Biochemist: A tryptophan sits among the tyrosines of a largely helical site on our target, a phage integrase central domain-containing protein from Orientia tsutsugamushi.

The target sequence is MRNRIKERERKANDITFKELCYKYIEEYAKIYTINWQKDAARIYNYGKLLFLKKIREIKRNDIEQIFNDISQDGKYATANQFLVTLSSIFNKAIKWELIDRNPTLRIDINTKCKQEKDV

The starting 90-residue minibinder is EEKYLSLEEALEVLEEIEEGDDADSDDILEALSFYANSKDPEKKKSALEILKRLLNLLLSDDDDEDYEEEFSDEEAIERLEFIFAFYKPQ

Backbone model:
């Protein structure tokens, strides 16, 4: 009996990344940011690979693979901005008590890339 | 009376956004959603061309000025539909 109740509560709180992104855009980005359309485009174009995953199953490495793929194309600022967007999404998920920690933490961003490597 | 921007007006707004102006993209997205579902194939084609330019603008960052991704019509529509879902009526 007790394990059934705990499992139902976990399932109720274990949403997919797509559901989290929808909540983020509706409840935060549209209300408090000017450029939420760029966030939405970025989320779909680069983040849809994560959409079907439960947010508690998303690991740092899953995010690093996407980040590295974008960076491999030479799109260093785009990769950094994707990471910033994801970090913001997961910080809201922490605030909403959907996850305990942000899986983007300790991912190294690209430095200012194509011109200023040694300044 | 016309509720949506014309495709020519939508193109003008896109060009303003491309130049870094603070043009409101809500009206362009509404027009694109309307014309991408049009039975008029010429208007649908024009809407999709504008949409692909808008998507590249939305996805490019300052350091990626030459960034251009080629979208199929289906890929562009998928991205429009995702974004426009957030404009749904209450």
């Amino acid at each position: 009996m007790r394990n059934r109740i705990k499992e139902r509560e976990r399932k109720a709180n274990d949403i997919t990344f797509k559901e989290l992104c929808y909540k983020y855009i509706e409840e935060y980005a549209k209300i408090y940011t000017i450029n939420w359309q760029k966030d939405a485009a970025r989320i779909y174009n680069y983040g849809k690979l994560l959409f079907l995953k439960k947010i508690r199953e998303i690991k740092r490495n899953d995010i690093e693979q996407i980040f590295n793929d974008i960076s491999q194309d030479g799109k260093y600022a785009t990769a950094n901005q994707f990471l910033v967007t994801l970090s913001s999404i997961f910080n809201k998920a922490i605030k909403w008590e959907l996850i305990d920690r942000n899986p983007t933490l300790r991912i190294d961003i690209n430095t200012k890339c194509k011109q200023e490597k040694d300044v | 009376e016309e509720k949506y921007l014309s495709l020519e007006e939508a193109l003008e707004v896109l060009e303003e956004i491309e130049e870094g102006d603070d043009a409101d993209s809500d009206d362009i997205l509404e027009a694109l959603s309307f014309y991408a579902n049009s039975k008029d194939p010429e208007k649908k084609k024009s809407a999709l061309e504008i949409l692909k330019r808008l998507l590249n603008l939305l996805l490019s960052d300052d350091d990626d000025e030459d960034y251009e991704e080629e979208f199929s019509d289906e890929e562009a529509i998928e991205r429009l539909e995702f974004i426009f879902a957030f404009y749904k009526p209450q």

Structural biologist: Every structure and binding outcome here is computed, not measured. Each mutant is compared with the reference, the best design so far, initially that starting sequence.

Biochemist: What about histidine in place of Tyr87, in the binder's fourth helix?

Structural biologist: It is predicted to bind far worse. Histidine still lies against target Trp36 but loses tyrosine's hydrogen bond to target Gln37, probably because it is shorter.

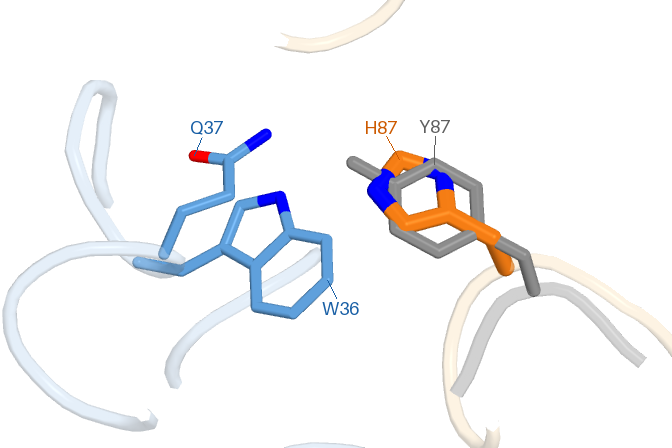
Histidine in place of Tyr87 near Trp36 and Gln37, with the old side chain gray, the new orange and target residues blue. These views use one predicted model apiece and draw its polar contacts as dashes; the discussion ignores those that don't recur across predictions.

Biochemist: And asparagine in place of Ser25, in the second helix, with isoleucine in place of Glu78 and histidine in place of Ala85, in the fourth?

Structural biologist: That is computed to be strongly unfavorable. Glu78 originally rests on target Tyr44, while the other two only graze the target. The mutant has no reliable placement, so the cause stays unclear.

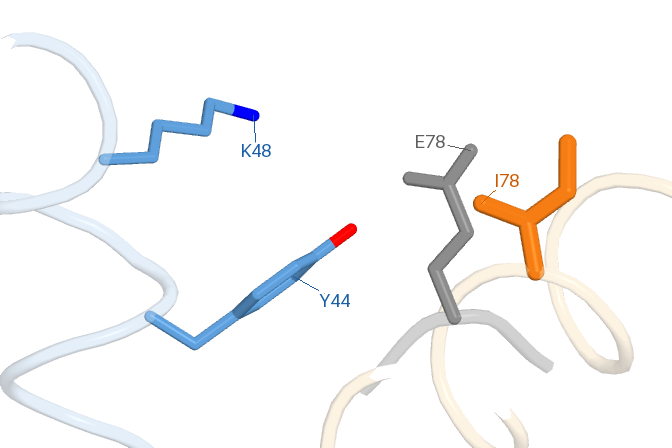
Isoleucine in place of Glu78, with target Tyr44 and Lys48.

Biochemist: Threonine in place of loop residue Asp61, with arginine in place of Glu78?

Structural biologist: This mutant is predicted to bind worse. Threonine keeps a hydrogen bond to target Thr78 but lacks aspartate's salt bridge to target Arg42. The new arginine hardly reaches target Tyr44. Either loss could matter.

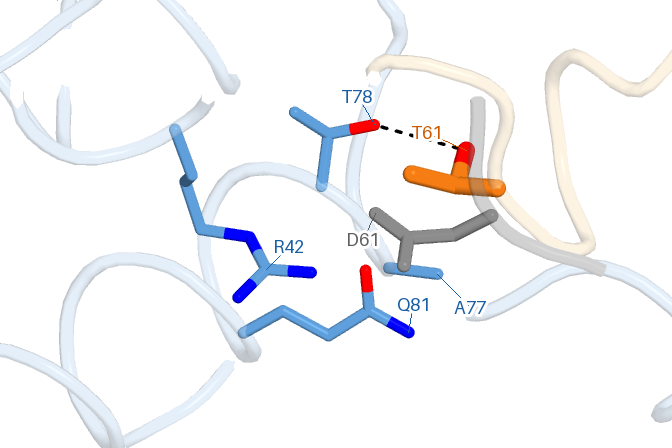
Threonine in place of Asp61, with target Arg42, Ala77, Thr78 and Gln81.

Biochemist: Glycine in place of Asp61 and alanine in place of Tyr67, in the same loop?

Structural biologist: The pair is computed to be very unfavorable, with no dependable binding geometry. It removes the side chains that hydrogen-bond to target Thr78 and Tyr46, and glycine may also loosen the loop.

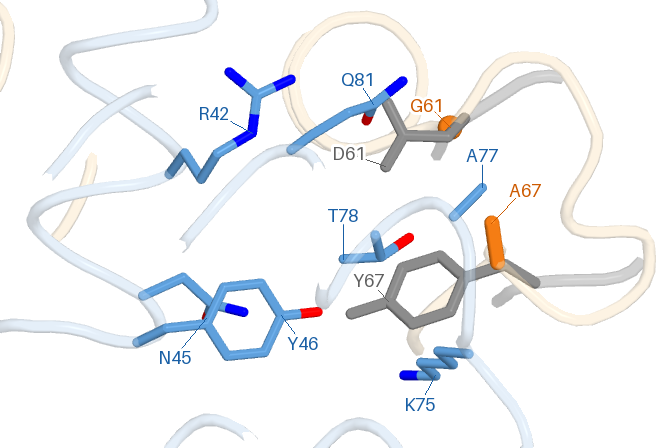
Glycine in place of Asp61 and alanine in place of Tyr67, near target Arg42, Tyr46, Lys75 and Thr78.

Biochemist: Glutamate in place of Asp26 and leucine in place of Ile83, in the second and fourth helices?

Structural biologist: The mutant is predicted to bind about equally well, so the reference stays. Glutamate drops the hydrogen bond to target Gln37. Leucine leaves target Trp36 but still covers Ala40 and Ala41, and binder Asp64 gains contact with target Ala77, perhaps compensating.

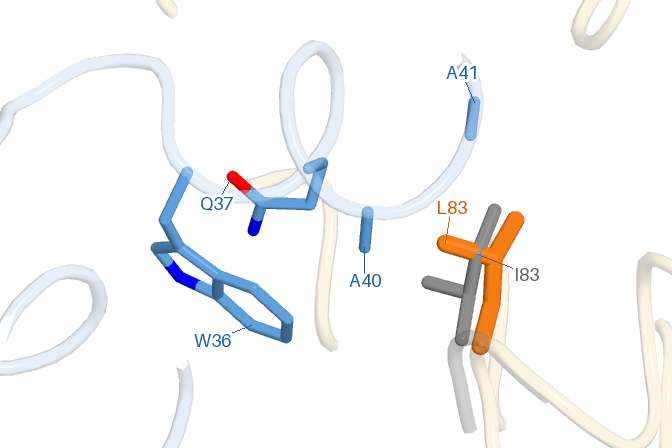
Leucine in place of Ile83, with target Trp36, Gln37, Ala40 and Ala41.

Biochemist: Asparagine in place of Glu78, with glutamine in place of Ile83?

Structural biologist: Together they are computed to be unfavorable. Asparagine largely withdraws from target Tyr44. Glutamine hydrogen-bonds to the backbone of target Gln37, but leaves Trp36 and sets a polar group on the two alanines, plausibly a poor match.

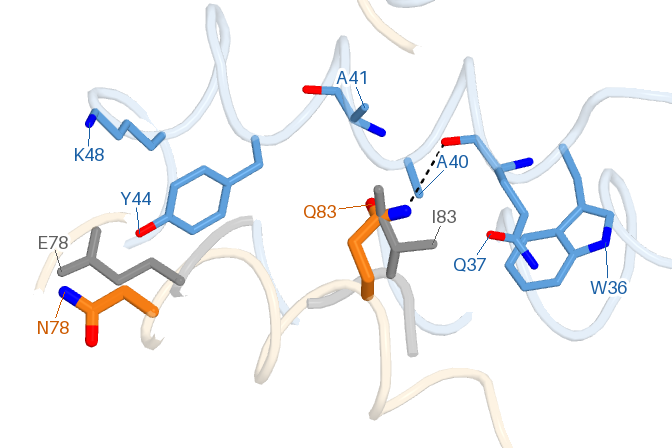
Glutamine in place of Ile83 and asparagine in place of Glu78, near target Trp36, Ala40, Ala41 and Tyr44.

Biochemist: Alanine in place of Tyr67 and threonine in place of Glu68, in the loop, plus isoleucine in place of Arg79, in the fourth helix?

Structural biologist: This mutant is predicted to bind better and becomes the reference. Arg79 hydrogen-bonds to target Asn45 but sits near the positive Lys48. Isoleucine removes that likely repulsion and fits against target Ala41, Tyr44 and Asn45, though its contribution isn't isolated. Ala67 loses the bond to target Tyr46 while still touching Lys75, so the binder's tyrosine is dispensable here. Position 68 makes no lasting contact either way.

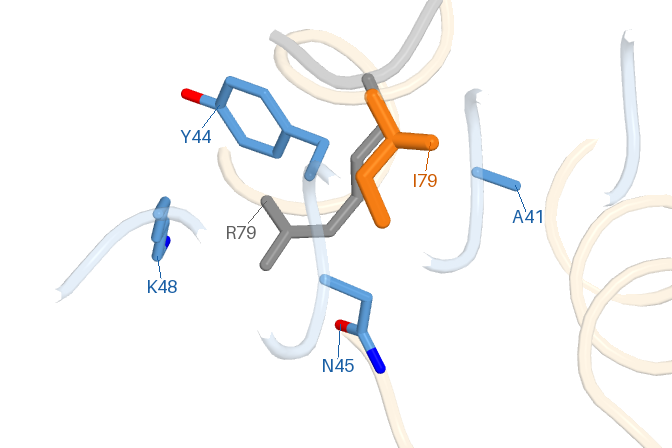
Isoleucine in place of Arg79, with target Ala41, Tyr44, Asn45 and Lys48.

Biochemist: Aspartate in place of loop residue Glu69, with tyrosine in place of Phe82 and isoleucine in place of Phe86, in the fourth helix?

Structural biologist: They are computed to be highly unfavorable, leaving the placement uncertain. In the reference, Phe82 nestles among target Tyr22, Ile25, Ala40, Ile43, Tyr44 and Phe51, Phe86 lies against Trp36, and Glu69 bonds to Tyr46 and Lys75. Burying a hydroxyl, losing a ring or shortening the acid could each hurt.

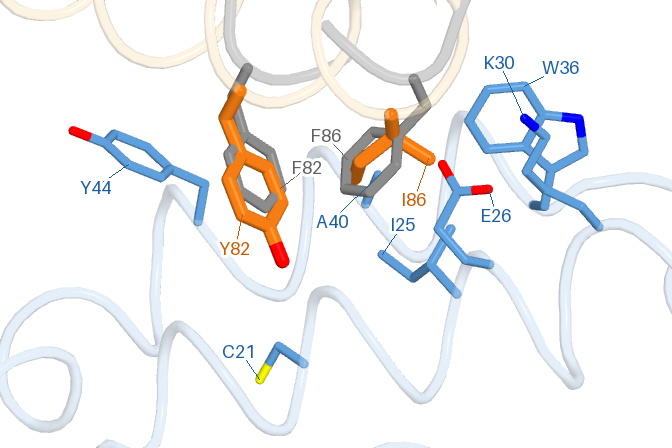
Tyrosine in place of Phe82 and isoleucine in place of Phe86, near target Ile25, Trp36, Ala40 and Tyr44.

Biochemist: Threonine in place of Glu69 and serine in place of Phe71, both in the loop?

Structural biologist: That mutant is predicted to bind worse. Threonine gives up the hydrogen bond to target Tyr46 and the salt bridge to Lys75. Phe71 only brushes target Asn45 and serine makes no stable contact, so the lost acid is a plausible cause.

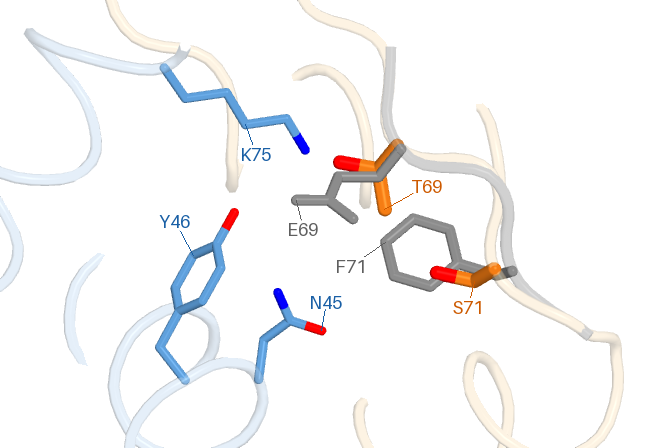
Threonine in place of Glu69 and serine in place of Phe71, with target Asn45, Tyr46 and Lys75.

Biochemist: Isoleucine in place of Leu59, in the third helix, and aspartate in place of Ala85?

Structural biologist: The pair is computed to be favorable and carries forward. Ile59 keeps leucine's contacts with target Ala41, Arg42 and Asn45, adding Tyr46 and a backbone hydrogen bond to Arg42. Asp85 turns a glancing contact with target Tyr22 into a hydrogen bond. Both may contribute.

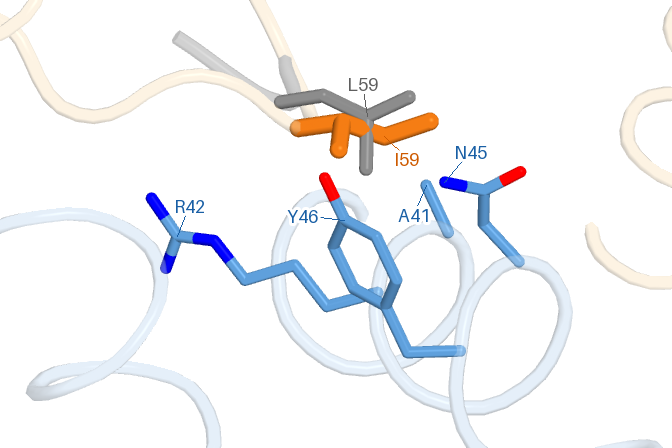
Isoleucine in place of Leu59, with target Ala41, Arg42, Asn45 and Tyr46.

Biochemist: Glutamine in place of Leu58, also in the third helix, with glycine in place of Glu69?

Structural biologist: This one is predicted to bind much worse, and its position on the target is uncertain. It sacrifices leucine's nonpolar contact with target Lys38 and Ala41 along with glutamate's salt bridge to Lys75, so the effects can't be separated.

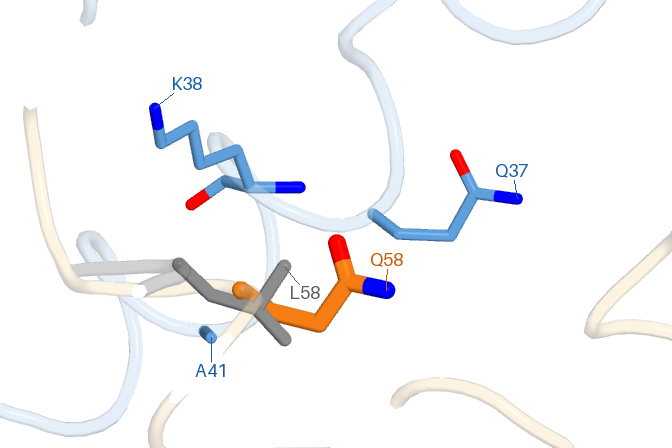
Glutamine in place of Leu58, with target Gln37, Lys38 and Ala41.

Biochemist: Isoleucine in place of Ser25 and valine in place of Ile83?

Structural biologist: The mutant is predicted to bind better, making it the new reference. Valine trades target Trp36 for Ala40 while keeping Ala41, and binder Asp26 gains a hydrogen bond to target Gln37. The binder's Ile25 has no persistent contact in this model. A smaller residue at 83 may seat the helix better, but neither edit is tested alone.

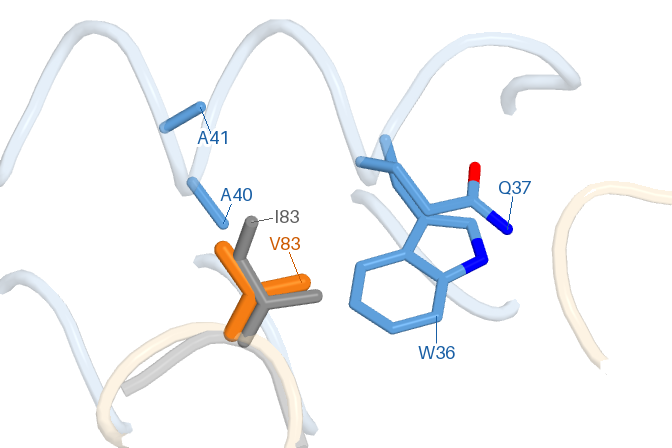
Valine in place of Ile83, with target Trp36, Gln37, Ala40 and Ala41.

Biochemist: Glutamine in place of Asp61?

Structural biologist: It is computed to be roughly neutral and isn't kept. Glutamine preserves the contacts with target Ala77 and Thr78 and reaches Gln81, while binder Ile59 loses target Arg42. The hydrogen bond to Thr78 here uses the binder's backbone, which may explain the tolerance.

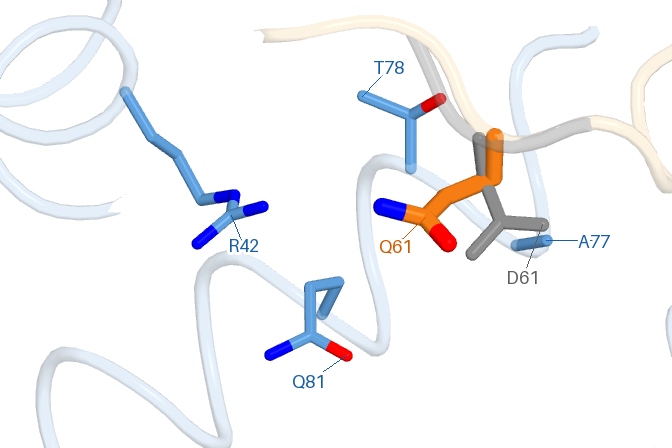
Glutamine in place of Asp61, with target Arg42, Ala77, Thr78 and Gln81.

Biochemist: Valine in place of Asp63, further along the loop?

Structural biologist: Predicted binding is essentially unchanged, and the reference stands. Valine rests on target Ala77, which aspartate only skims, but binder Ile59 again loses target Arg42, possibly canceling the gain.

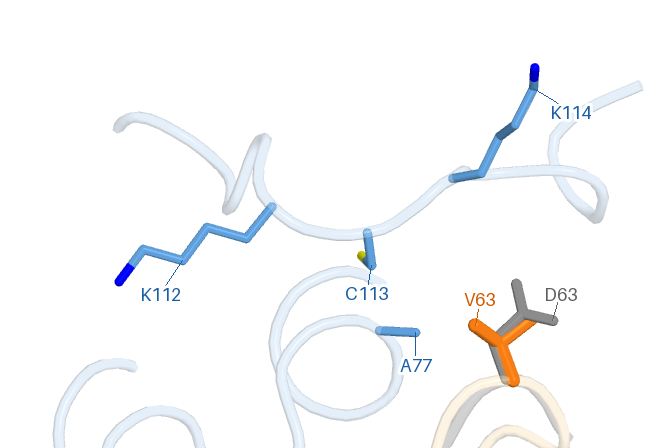
Valine in place of Asp63, with target Ala77, Lys112, Cys113 and Lys114.

Biochemist: Tryptophan in place of Ala67 and lysine in place of Asp85?

Structural biologist: That combination is computed to be strongly unfavorable. Tryptophan extends alanine's contact with target Lys75 to Tyr46, Ile70 and Thr78, but binder Asp64 loses Lys75. Lysine forfeits the hydrogen bond to target Tyr22 and approaches the positive Lys18. Repulsion or a displaced loop could outweigh the added packing.

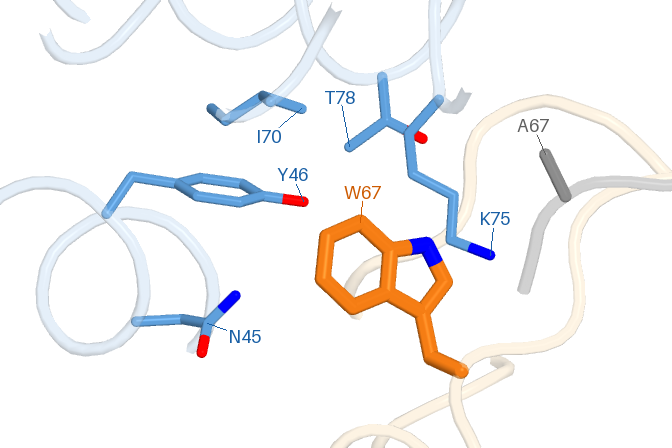
Tryptophan in place of Ala67 near target Tyr46, Ile70, Lys75 and Thr78, with the old binder laid onto the new pose.

Biochemist: Phenylalanine in place of Ser60, at the start of the loop?

Structural biologist: It is predicted to bind better and joins the reference. Serine scarcely meets target Thr78, whereas the ring lies against Lys75, probably along its nonpolar stem. The gain comes despite binder Glu69 losing target Tyr46.

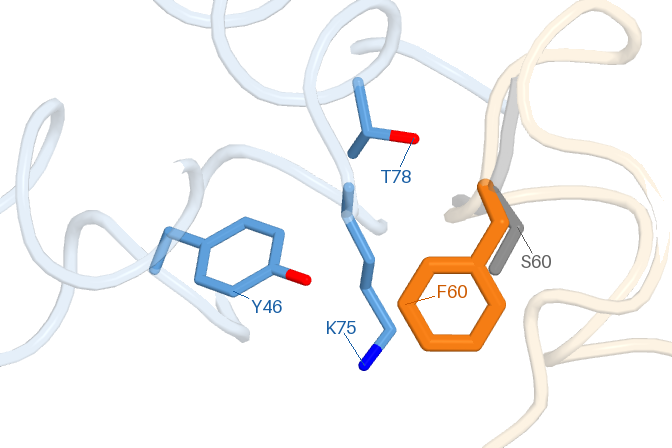
Phenylalanine in place of Ser60, with target Tyr46, Lys75 and Thr78.

Biochemist: Isoleucine in place of Leu58 and leucine in place of Phe71?

Structural biologist: The mutant is predicted to bind far worse. Position 58 still touches target Lys38 and Ala41, and position 71 still grazes Asn45, so the contacts don't explain it.

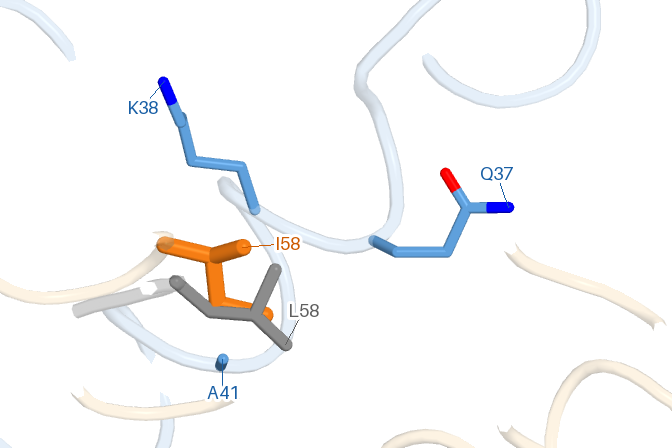
Isoleucine in place of Leu58, with target Gln37, Lys38 and Ala41.

Biochemist: Serine in place of Phe60, glutamate in place of Thr68 and isoleucine in place of Val83?

Structural biologist: These reversions are computed to be unfavorable. Serine abandons target Lys75, isoleucine exchanges target Gln37 and Ala40 for Trp36, and position 68 stays marginal. Binder Glu69 regains its bonds to target Tyr46 and Lys75, apparently without making up the difference.

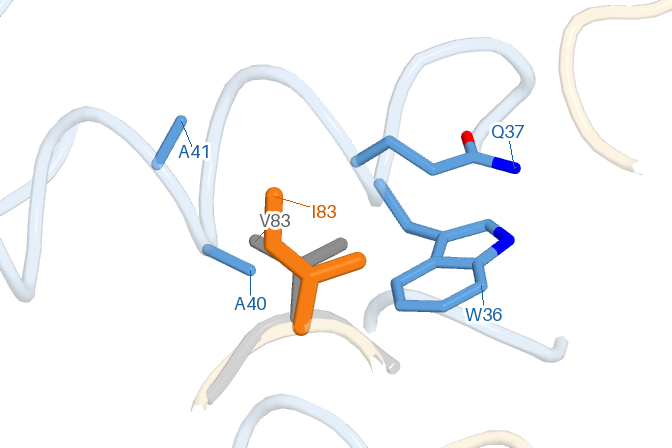
Isoleucine in place of Val83, with target Trp36, Gln37, Ala40 and Ala41.

Biochemist: Which design comes out best?

Structural biologist: The reference carrying Ile25, Ile59, Phe60, Ala67, Thr68, Ile79, Val83 and Asp85. It is predicted to bind far better than the start, with a confidently modelled interface.

Its sequence is EEKYLSLEEALEVLEEIEEGDDADIDDILEALSFYANSKDPEKKKSALEILKRLLNLLIFDDDDEDATEEFSDEEAIEILEFVFDFYKPQ

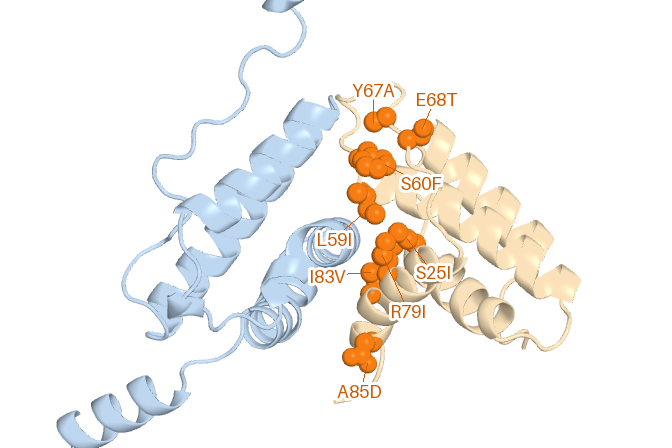
The final complex, with the target pale blue, the binder pale orange and side chains that differ from the start as orange spheres.

Biochemist: So what does this target want from a binder?

Structural biologist: The predictions favor a nonpolar helical face, with Phe82 and Phe86 covering the target's patch around Ile25, Trp36 and Tyr44, and Leu58, Ile59, Ile79 and Val83 surrounding its Ala41. At the edges, they favor binder Tyr87, Asp85 and Glu78 bonding to target Gln37, Tyr22 and Lys48, respectively. In the binder's loop, Phe60 covers target Lys75, while Asp61 and Asp64 hold Thr78.

Single edits support tyrosine at 87 and phenylalanine at 60, while the other preferences are inferred from combined edits or contacts. The predictions argue against histidine at 87 and, more tentatively, against positive charges near the target's Lys18 and Lys48, a polar side chain at 83, and replacing Leu58 or either central phenylalanine.